Mutational analysis of a minibinder against the sigma factor SigS

Target, RNA polymerase sigma factor SigS from Eubacteriales: MPINNNEYSDEYYVDLVRKGDETACEYLLDKYKPTVRVVTRSFYLVGAEGDDIVQEGMIGLYKAICSYSSDKNVPFAAYAKLCIRSQIITAIKNASRMKHKPLNEYVSIEDQGLLSMEVGGPEEQFITEESYEILSNRINDILSKFEISVLQLYLGGKTYREISELLDKDIKAIDNALQRIKSKLRKWKE

Starting binder, 66 residues: MSRSEFEDRFAVKAYIEFLKSGETDPDEYLLYSLLRNNRFRGMSPPEEVAVVGQAILKQRRLARFL

Folding the sequences together gives this model.
């Protein structure tokens, strides 16, 4: 089979799909089908068969084709991969609710292992140092160090009592900090 | 700073920016934010899925808090 001079990007074909070109859509679906299969392999299904996950992944790919915006400076291939993952995660969540199971019981075996390893992993210390400094400075400008510690524990699912014990502060101090955090974040969003 | 601490701070910032953006799909916005910040650089596919799942859970806790 001759290899045509394939100078057109995936983004070019996405634009053609927007103009109603069904051949361009089939091209992208065929091109990315192996990517969907790779992404779905990282999931282990409880209560649903593996073919359902592949079908959900293809739905995610189709949504990526329909919703992609090149003005975000994000390559289509990267956007598609994330949309595939998001669609699959949402499908697992919905299946969990119908079976009276919490979402975390349908997380893949690899994800369950990663969740249990999230503390103390050595590989993350230098990957994002510069990005972290830029990103975290906005939060450090808005919240005190104490407020950041309280918020992190709260988002991690800790109760007021657990936070009080971990930070060695009384529960009133934790409640006051959470109220200040809420006020400051509400102002920031406005 | 640990991976968990970075993810917490990123999730807060991304959610606040989502609320300011006028967008209607917080999961899609979060995915864009993770991608634009090279959050997946050097990660395997299972690690990428774990990051997305954790970020979604933290975002939902933040939404209930606010």
């Amino acid at each position: 089979m001759p290899i045509n001079n394939n100078e057109y990007s995936d983004e070019y074909y996405v634009d053609l799909v927007r103009k109603g070109d069904e051949t361009a859509c089939e091209y992208l679906l065929d091109k990315y089908k192996p990517t969907v299969r790779v992404v779905t392999r990282s999931f282990y299904l409880v209560g649903a068969e593996g073919d359902d996950i592949v079908q959900e992944g293809m739905i995610g790919l189709y949504k990526a084709i329909c919703s992609y915006s090149s003005d975000k400076n994000v390559p289509f291939a990267a956007y598609a991969k994330l949309c595939i993952r998001s669609q699959i995660i949402t499908a697992i969540k919905n299946a969990s609710r119908m079976k009276h199971k919490p979402l975390n019981e349908y997380v893949s075996i690899e994800d369950q292992g990663l969740l249990s390893m999230e503390v103390g992993g050595p590989e993350e210390q230098f990957i994002t140092e510069e990005s972290y400094e830029i990103l975290s400075n906005r939060i450090n400008d808005i919240l005190s160090k104490f407020e950041i510690s309280v918020l992190q524990l709260y988002l991690g699912g800790k109760t007021y009592r657990e936070i009080s014990e971990l930070l060695d502060k009384d529960i009133k101090a934790i409640d006051n900090a959470l109220q200040r955090i809420k006020s400051k974040l509400r102002k920031w969003k406005e | 700073m640990s991976r968990s601490e970075f993810e917490d701070r990123f999730a807060v910032k991304a959610y606040i920016e989502f609320l300011k953006s006028g967008e209607t799909d917080p999961d899609e916005y979060l995915l864009y934010s993770l991608l634009r910040n090279n959050r997946f650089r050097g990660m395997s596919p299972p690690e990428e899925v774990a990051v997305v799942g954790q970020a979604i859970l933290k975002q939902r806790r933040l939404a209930r808090f606010l």

The site is largely helical. Binder helix 1 lies against target Tyr132, Leu135, Ile139, Gln152, Leu185, Trp188 and Lys189. The end of binder helix 4 meets target Tyr154, Leu155, Leu178, Ile181 and Lys182, while binder Phe40 and Glu48 reach target Leu82 and Arg85, respectively. All structures and binding effects described here are computed, not measured.

Each mutant is built on and compared with the working design, the best sequence so far, which is initially the starting binder. Mutated positions always belong to the binder.

1. P45L replaces a helix 4 proline that has no persistent target contact. Predicted binding is essentially unchanged, and the mutation is not kept. Leu45 also stays clear of the target, which may explain the result, although other binder residues gain contacts with target Ile127 and Arg138.

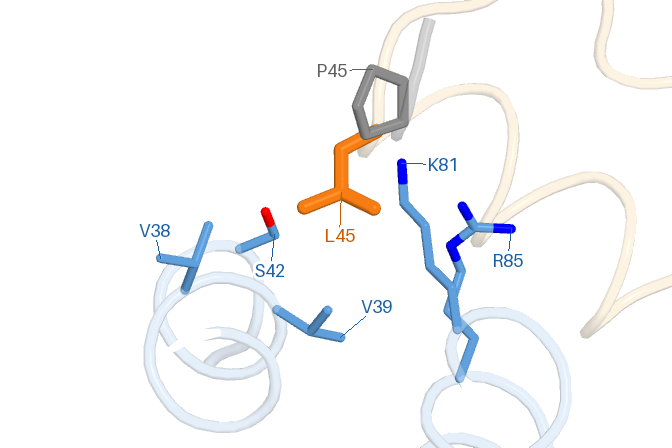
P45L, with the old side chain in gray, the new one in orange and target residues, including Ser42, Lys81 and Arg85, in blue. Each close-up shows one of several predicted models, with close polar atoms joined by dashes; a bond that most other predictions lack is treated as absent in the text.

2. F65Y adds a hydroxyl to the helix 4 ring that sits among target Tyr154, Leu178, Ile181 and Lys182. The mutation is expected to hurt. The mutant cannot be placed reliably on the target, so its contacts offer no explanation.

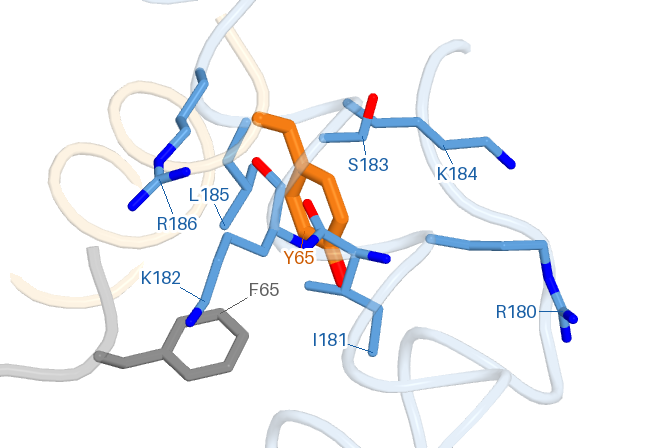
F65Y laid onto the working design's pose, near target Ile181, Lys182 and Leu185.

3. K20Q+L35F+V49I+K58F spans helices 1, 2 and 4. Lys20 hydrogen-bonds to the backbone of target Trp188 and rests on Lys189, Lys58 grazes target Leu155, and Leu35 and Val49 make no lasting contact. The set is predicted to destabilize the complex. No dependable pose emerges, and no single mutation can be blamed.

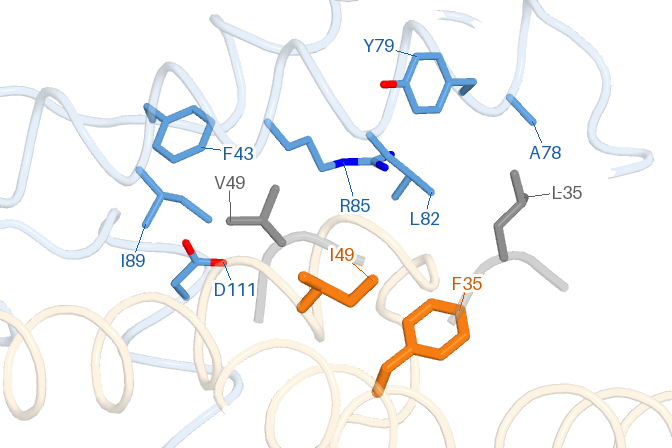
V49I and L35F laid onto the working design's pose, near target Tyr79, Leu82 and Arg85.

4. K58M removes the charge from the helix 4 side chain that brushes target Leu155. This is expected to hurt, and the binding geometry becomes uncertain. So light a contact does not explain the loss, though the lysine's charge may contribute indirectly.

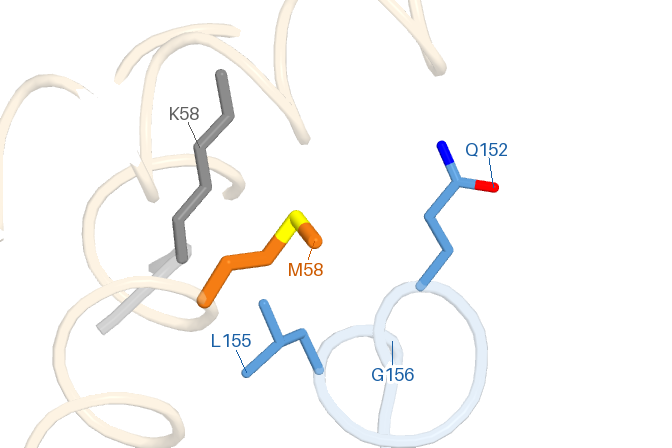
K58M with target Gln152, Leu155 and Gly156.

5. Y32W+L35W+E48W+F65M puts tryptophan at two unengaged helix 2 positions and at Glu48, which forms a salt bridge with target Arg85. It also replaces the Phe65 ring beside target Tyr154 and Ile181. The combination is predicted to destabilize the complex and yields no trustworthy pose. Added bulk and loss of the salt bridge are possible causes that cannot be separated.

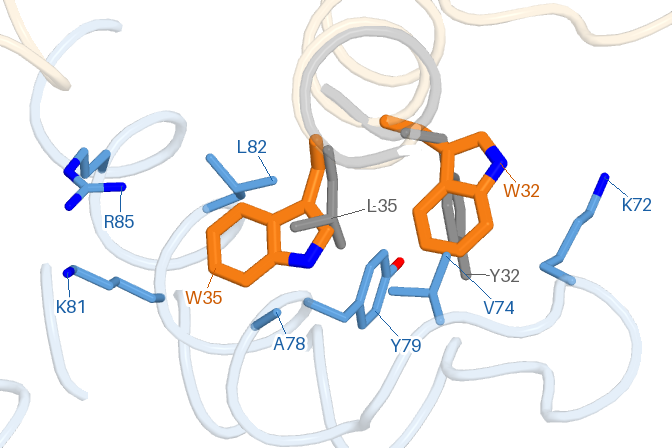
Y32W and L35W laid onto the working design's pose, near target Ala78, Lys81 and Leu82.

6. D8T exchanges the helix 1 aspartate lying against target Gln152 for threonine. It is predicted to stabilize the complex greatly, and this mutant becomes the working design. Thr8 still touches Gln152, but the binder shifts on the target. A compact, branched side chain bearing a methyl group may let the helix seat better.

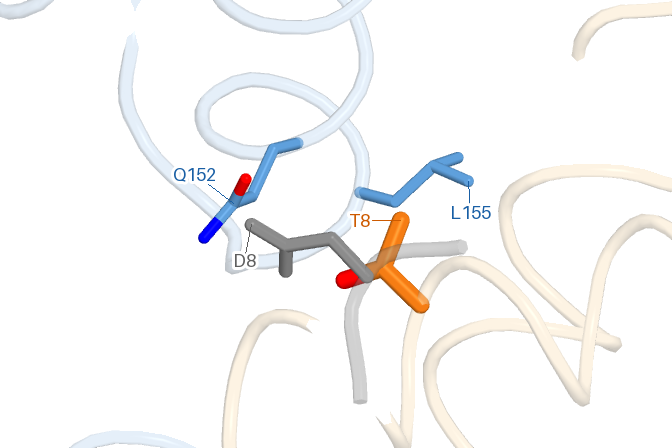
D8T with target Gln152 and Leu155.

7. T8Q+K20D+R36H+M43R changes Thr8, against target Gln152, and Lys20, which contacts target Trp188 and Lys189 near the like-charged Arg138. Binder Arg36 and Met43 have no regular partners. These mutations are expected to hurt severely, and the pose is unresolved. Losing the threonine or the lysine's hydrogen bond could contribute, but neither is isolated here.

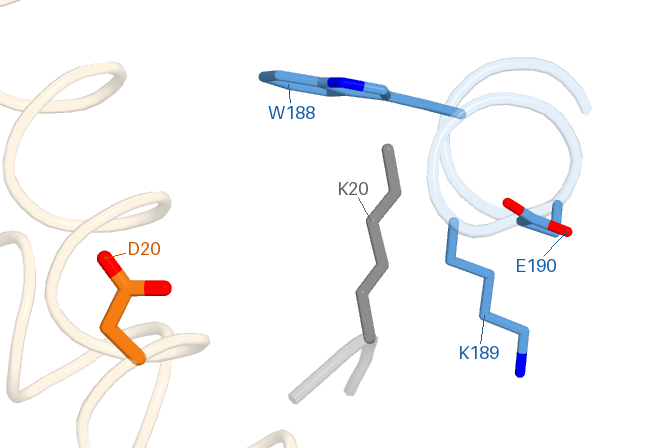
K20D laid onto the working design's pose, near target Trp188, Lys189 and Glu190.

8. T8N alters only the threonine facing target Gln152. It is predicted to destabilize the complex strongly, leaving no reliable pose. Neutral asparagine and charged aspartate both fare much worse than threonine, suggesting that shape matters here and that removing the charge is not enough.

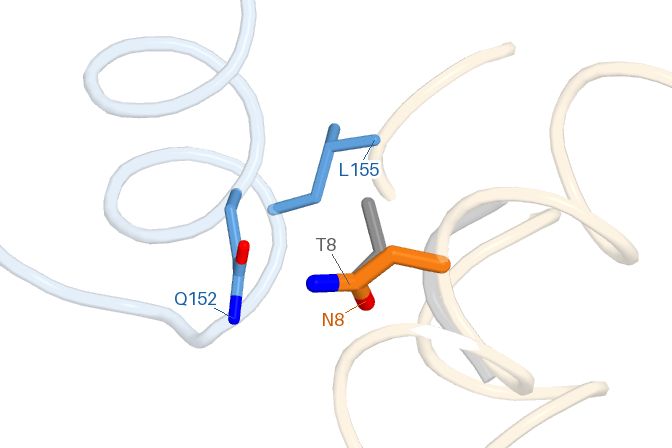
T8N laid onto the working design's pose, near target Gln152 and Leu155.

9. G42L adds a side chain at a helix 3 position without stable target contact. No appreciable effect is predicted, and glycine stays. Leu42 finds no partner, while the binder moves and its Met1 and Glu5 leave target Tyr132 and Gln152, respectively. Those contacts may contribute little.

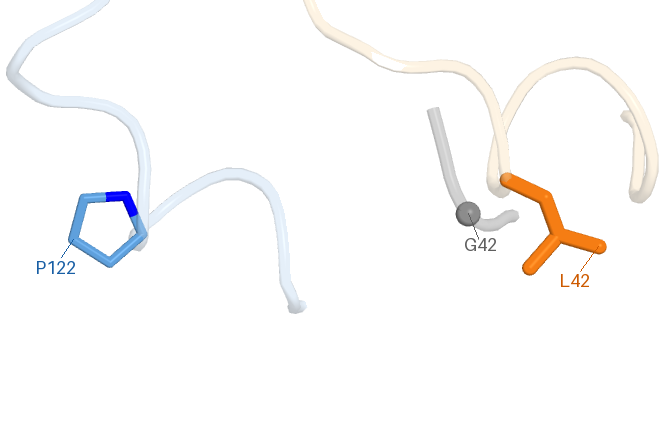
G42L with target Pro122.

10. K13I+Y32E+N38K+A50E changes one residue in each helix. Of the four, only Lys13 consistently touches the target, at Leu135. The set is expected to help substantially and is carried forward whole. In a shifted pose, Ile13 nestles among target Tyr132, Leu135, Ser136 and Ile139, and Glu32 forms a salt bridge with target Lys81 while touching Phe126. Lys38 lies against target Glu129 and makes a backbone hydrogen bond to it, whereas Glu50 only skims target Lys72. Binder Ser4 and Thr8 also gain hydrogen bonds to target Gln152. A nonpolar residue on a mostly hydrophobic patch and a new charge pair are plausible reasons, but the credit cannot be divided.

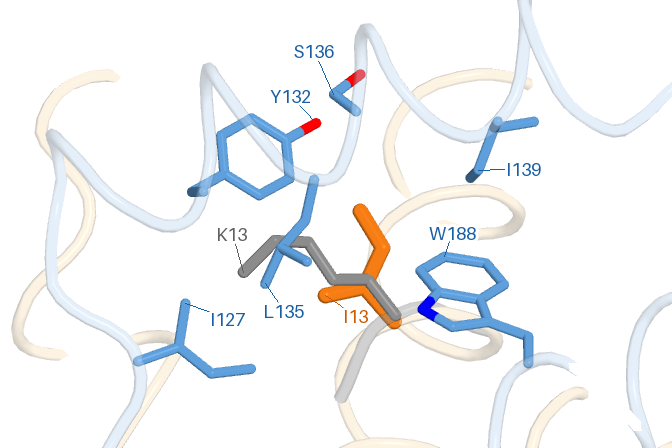
K13I, with the old binder laid onto the new pose, among target Tyr132, Leu135, Ser136 and Ile139.

11. R3Q+E23G+E48Q+F65L removes three charges and an aromatic ring. Arg3 is unengaged, Glu23 and Glu48 lightly touch target Gln125 and Leu82, respectively, and Phe65 occupies its pocket beside target Tyr154. The mutant is expected neither to help nor to hurt and is set aside. Gln3 and Gly23 lack partners, Gln48 still grazes target Leu82, and Leu65 retains only Tyr154. New contacts from binder Leu19 to target Lys189 and binder Leu57 to target Asn73 may compensate.

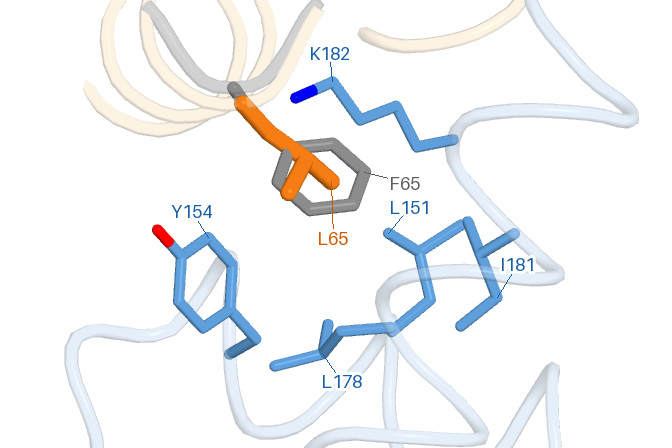
F65L with target Tyr154, Leu178, Ile181 and Lys182.

12. E5D+F10Y+I16F+Y29I affects helices 1 and 2. Glu5 grazes target Gln152, Phe10 meets target Tyr132, Ile16 covers target Leu185, Trp188 and Lys189, and Tyr29 engages target Gln125 through Ile127. Predicted stability stays about level, so the working design stands. Asp5 hydrogen-bonds to target Gln152 as binder Ser4 lets go, and Tyr10 and Phe16 keep their predecessors' partners. Ile29 touches only target Gln125, without tyrosine's hydrogen bond to that backbone. Gains and losses may cancel.

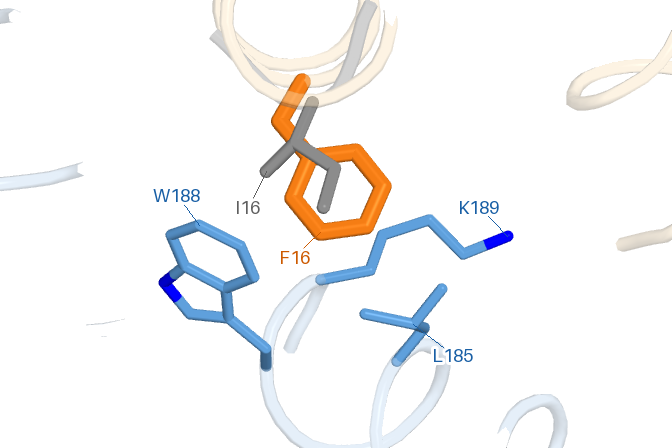
I16F with target Leu185, Trp188 and Lys189.

13. I13Y enlarges the helix 1 residue among target Tyr132, Leu135, Ser136 and Ile139. The change is predicted to be neutral and is not adopted. Tyr13 keeps these partners and adds target Trp188, but binder Arg9 loses its hold on target Ser136 and Ile139, possibly offsetting the extra packing.

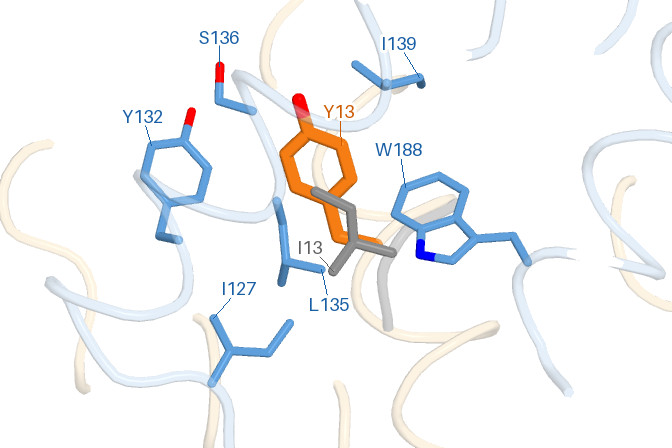
I13Y with target Tyr132, Leu135, Ile139 and Trp188.

14. R9H+D27E+E48Q+L66M replaces Arg9, which hydrogen-bonds to target Ser136 and Asn140 and rests on Ile139, and terminal Leu66, which contacts target Lys182 and Arg186. Asp27 and Glu48 brush target Pro75 and Leu82, respectively. Little net effect is expected, and none of these is kept. His9 retains target Ser136 and Ile139, Met66 lies on target Leu185 and Arg186, and both light contacts persist. New packing may balance the lost hydrogen bonds.

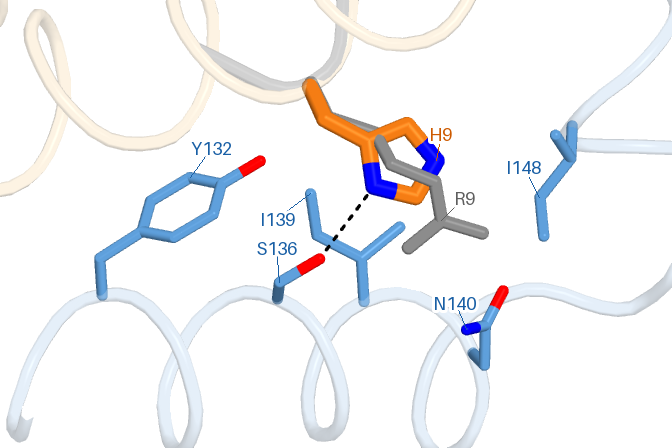
R9H with target Ser136, Ile139 and Asn140.

15. E32D+R41H+K58R+L62Y shortens Glu32, the partner of target Lys81 and Phe126. Arg41 only just reaches target Arg85 and Glu110, while Lys58 and Leu62 lean on target Leu155. The complex is predicted to be about as stable as before, so the working design is retained. Asp32 keeps the salt bridge, His41 hydrogen-bonds to target Arg85, and Arg58 and Tyr62 add target Gly156 and Leu185, respectively. Hydrogen bonds lost at target Gln152 may counter these gains.

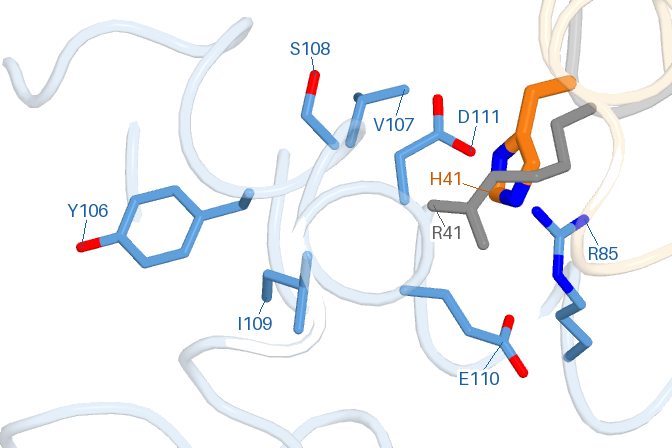
R41H with target Arg85, Glu110 and Asp111.

16. F65L, now alone, removes the ring among target Tyr154, Leu178, Ile181 and Lys182. It is expected to make little difference, and phenylalanine remains. Leu65 touches just Tyr154 and Lys182, while binder Leu19 gains target Lys189. In this background, a partly filled pocket appears sufficient.

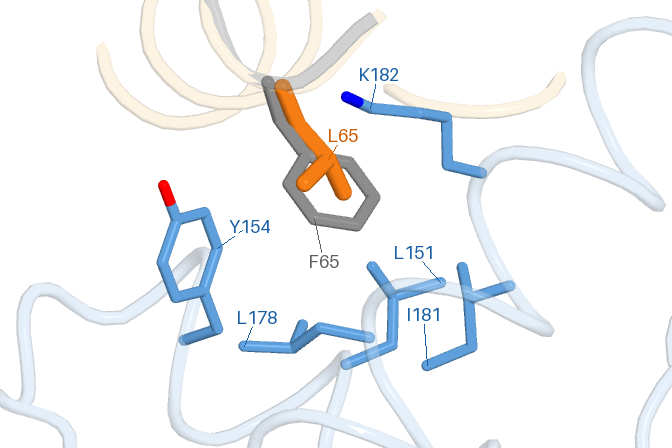
F65L with target Leu151, Tyr154, Leu178 and Lys182.

17. L31P places proline in helix 2, where leucine lies across target Ala78, Lys81 and Leu82. The mutation is predicted to destabilize the complex sharply. Pro31 has no sustained target contact, the binder shifts, and helix 1 loses hydrogen bonds to target Gln152 despite gaining some packing. Proline probably costs both hydrophobic contact and helix geometry, since it lacks a backbone amide hydrogen.

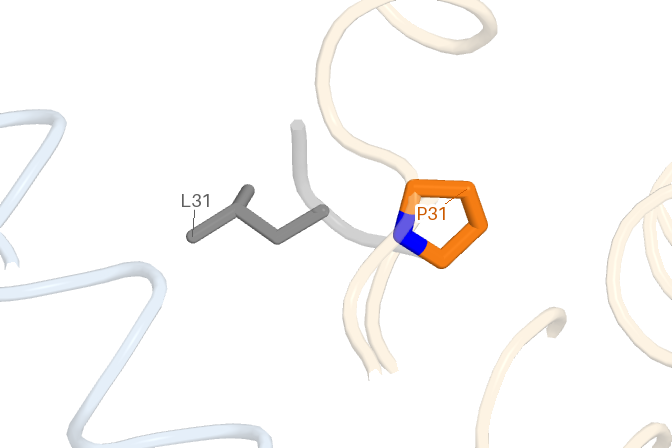
L31P, with the old binder laid onto the new pose and no target residue near enough to be drawn.

18. F65Y adds a hydroxyl to the current working design's Phe65, still among target Tyr154, Leu178, Ile181 and Lys182. Predicted binding is about the same, and the mutation is not retained. Tyr65 loses Ile181 but hydrogen-bonds to the Leu178 backbone, perhaps an even trade. The contrast with mutant 2 suggests that tolerance here depends on the rest of the interface.

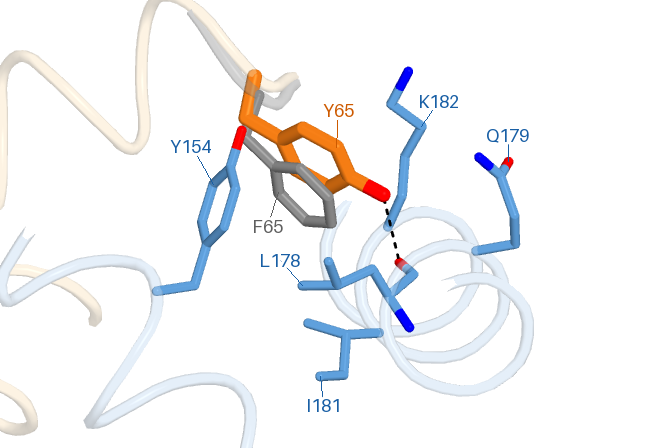
F65Y with target Tyr154, Leu178, Ile181 and Lys182.

The best design is mutant 10, which carries D8T+K13I+Y32E+N38K+A50E relative to the start. It is predicted to form a far more stable complex, with a confidently modelled interface.

Final sequence: MSRSEFETRFAVIAYIEFLKSGETDPDEYLLESLLRNKRFRGMSPPEEVEVVGQAILKQRRLARFL

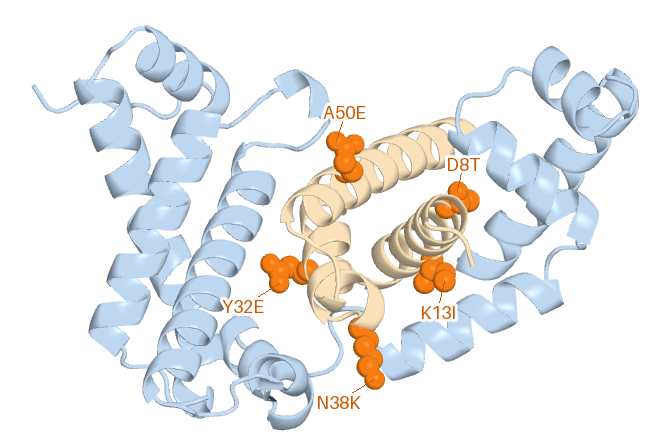
The final complex, with the target in pale blue, the binder in pale orange and side chains that differ from the start as orange spheres.

The predictions favor a binder whose helix 1 presents threonine at position 8 to target Gln152 and hydrophobic or aromatic side chains at positions 13 and 16. Position 13 covers target Tyr132, Leu135 and Ile139, and position 16 covers target Leu185, Trp188 and Lys189. Hydrogen-bond donors at binder positions 9 and 20 flank this face. On helix 2, the favored design has Leu31 against target Ala78 and Leu82 and an acidic residue at position 32 opposite target Lys81, although the benefit at positions 13 and 32 is seen only within a combined mutant.

On helix 4, the models support a basic residue at position 58, which joins Arg61 and Leu62 around target Leu155, and phenylalanine at position 65 beside target Tyr154. Leucine and tyrosine are tolerated at 65 in the final background. The predictions argue against proline at 31, aspartate or asparagine at 8 and, in the starting background, methionine at 58 or tyrosine at 65. Adding leucine where it does not reach the target, as at 42 or 45, brings no expected gain.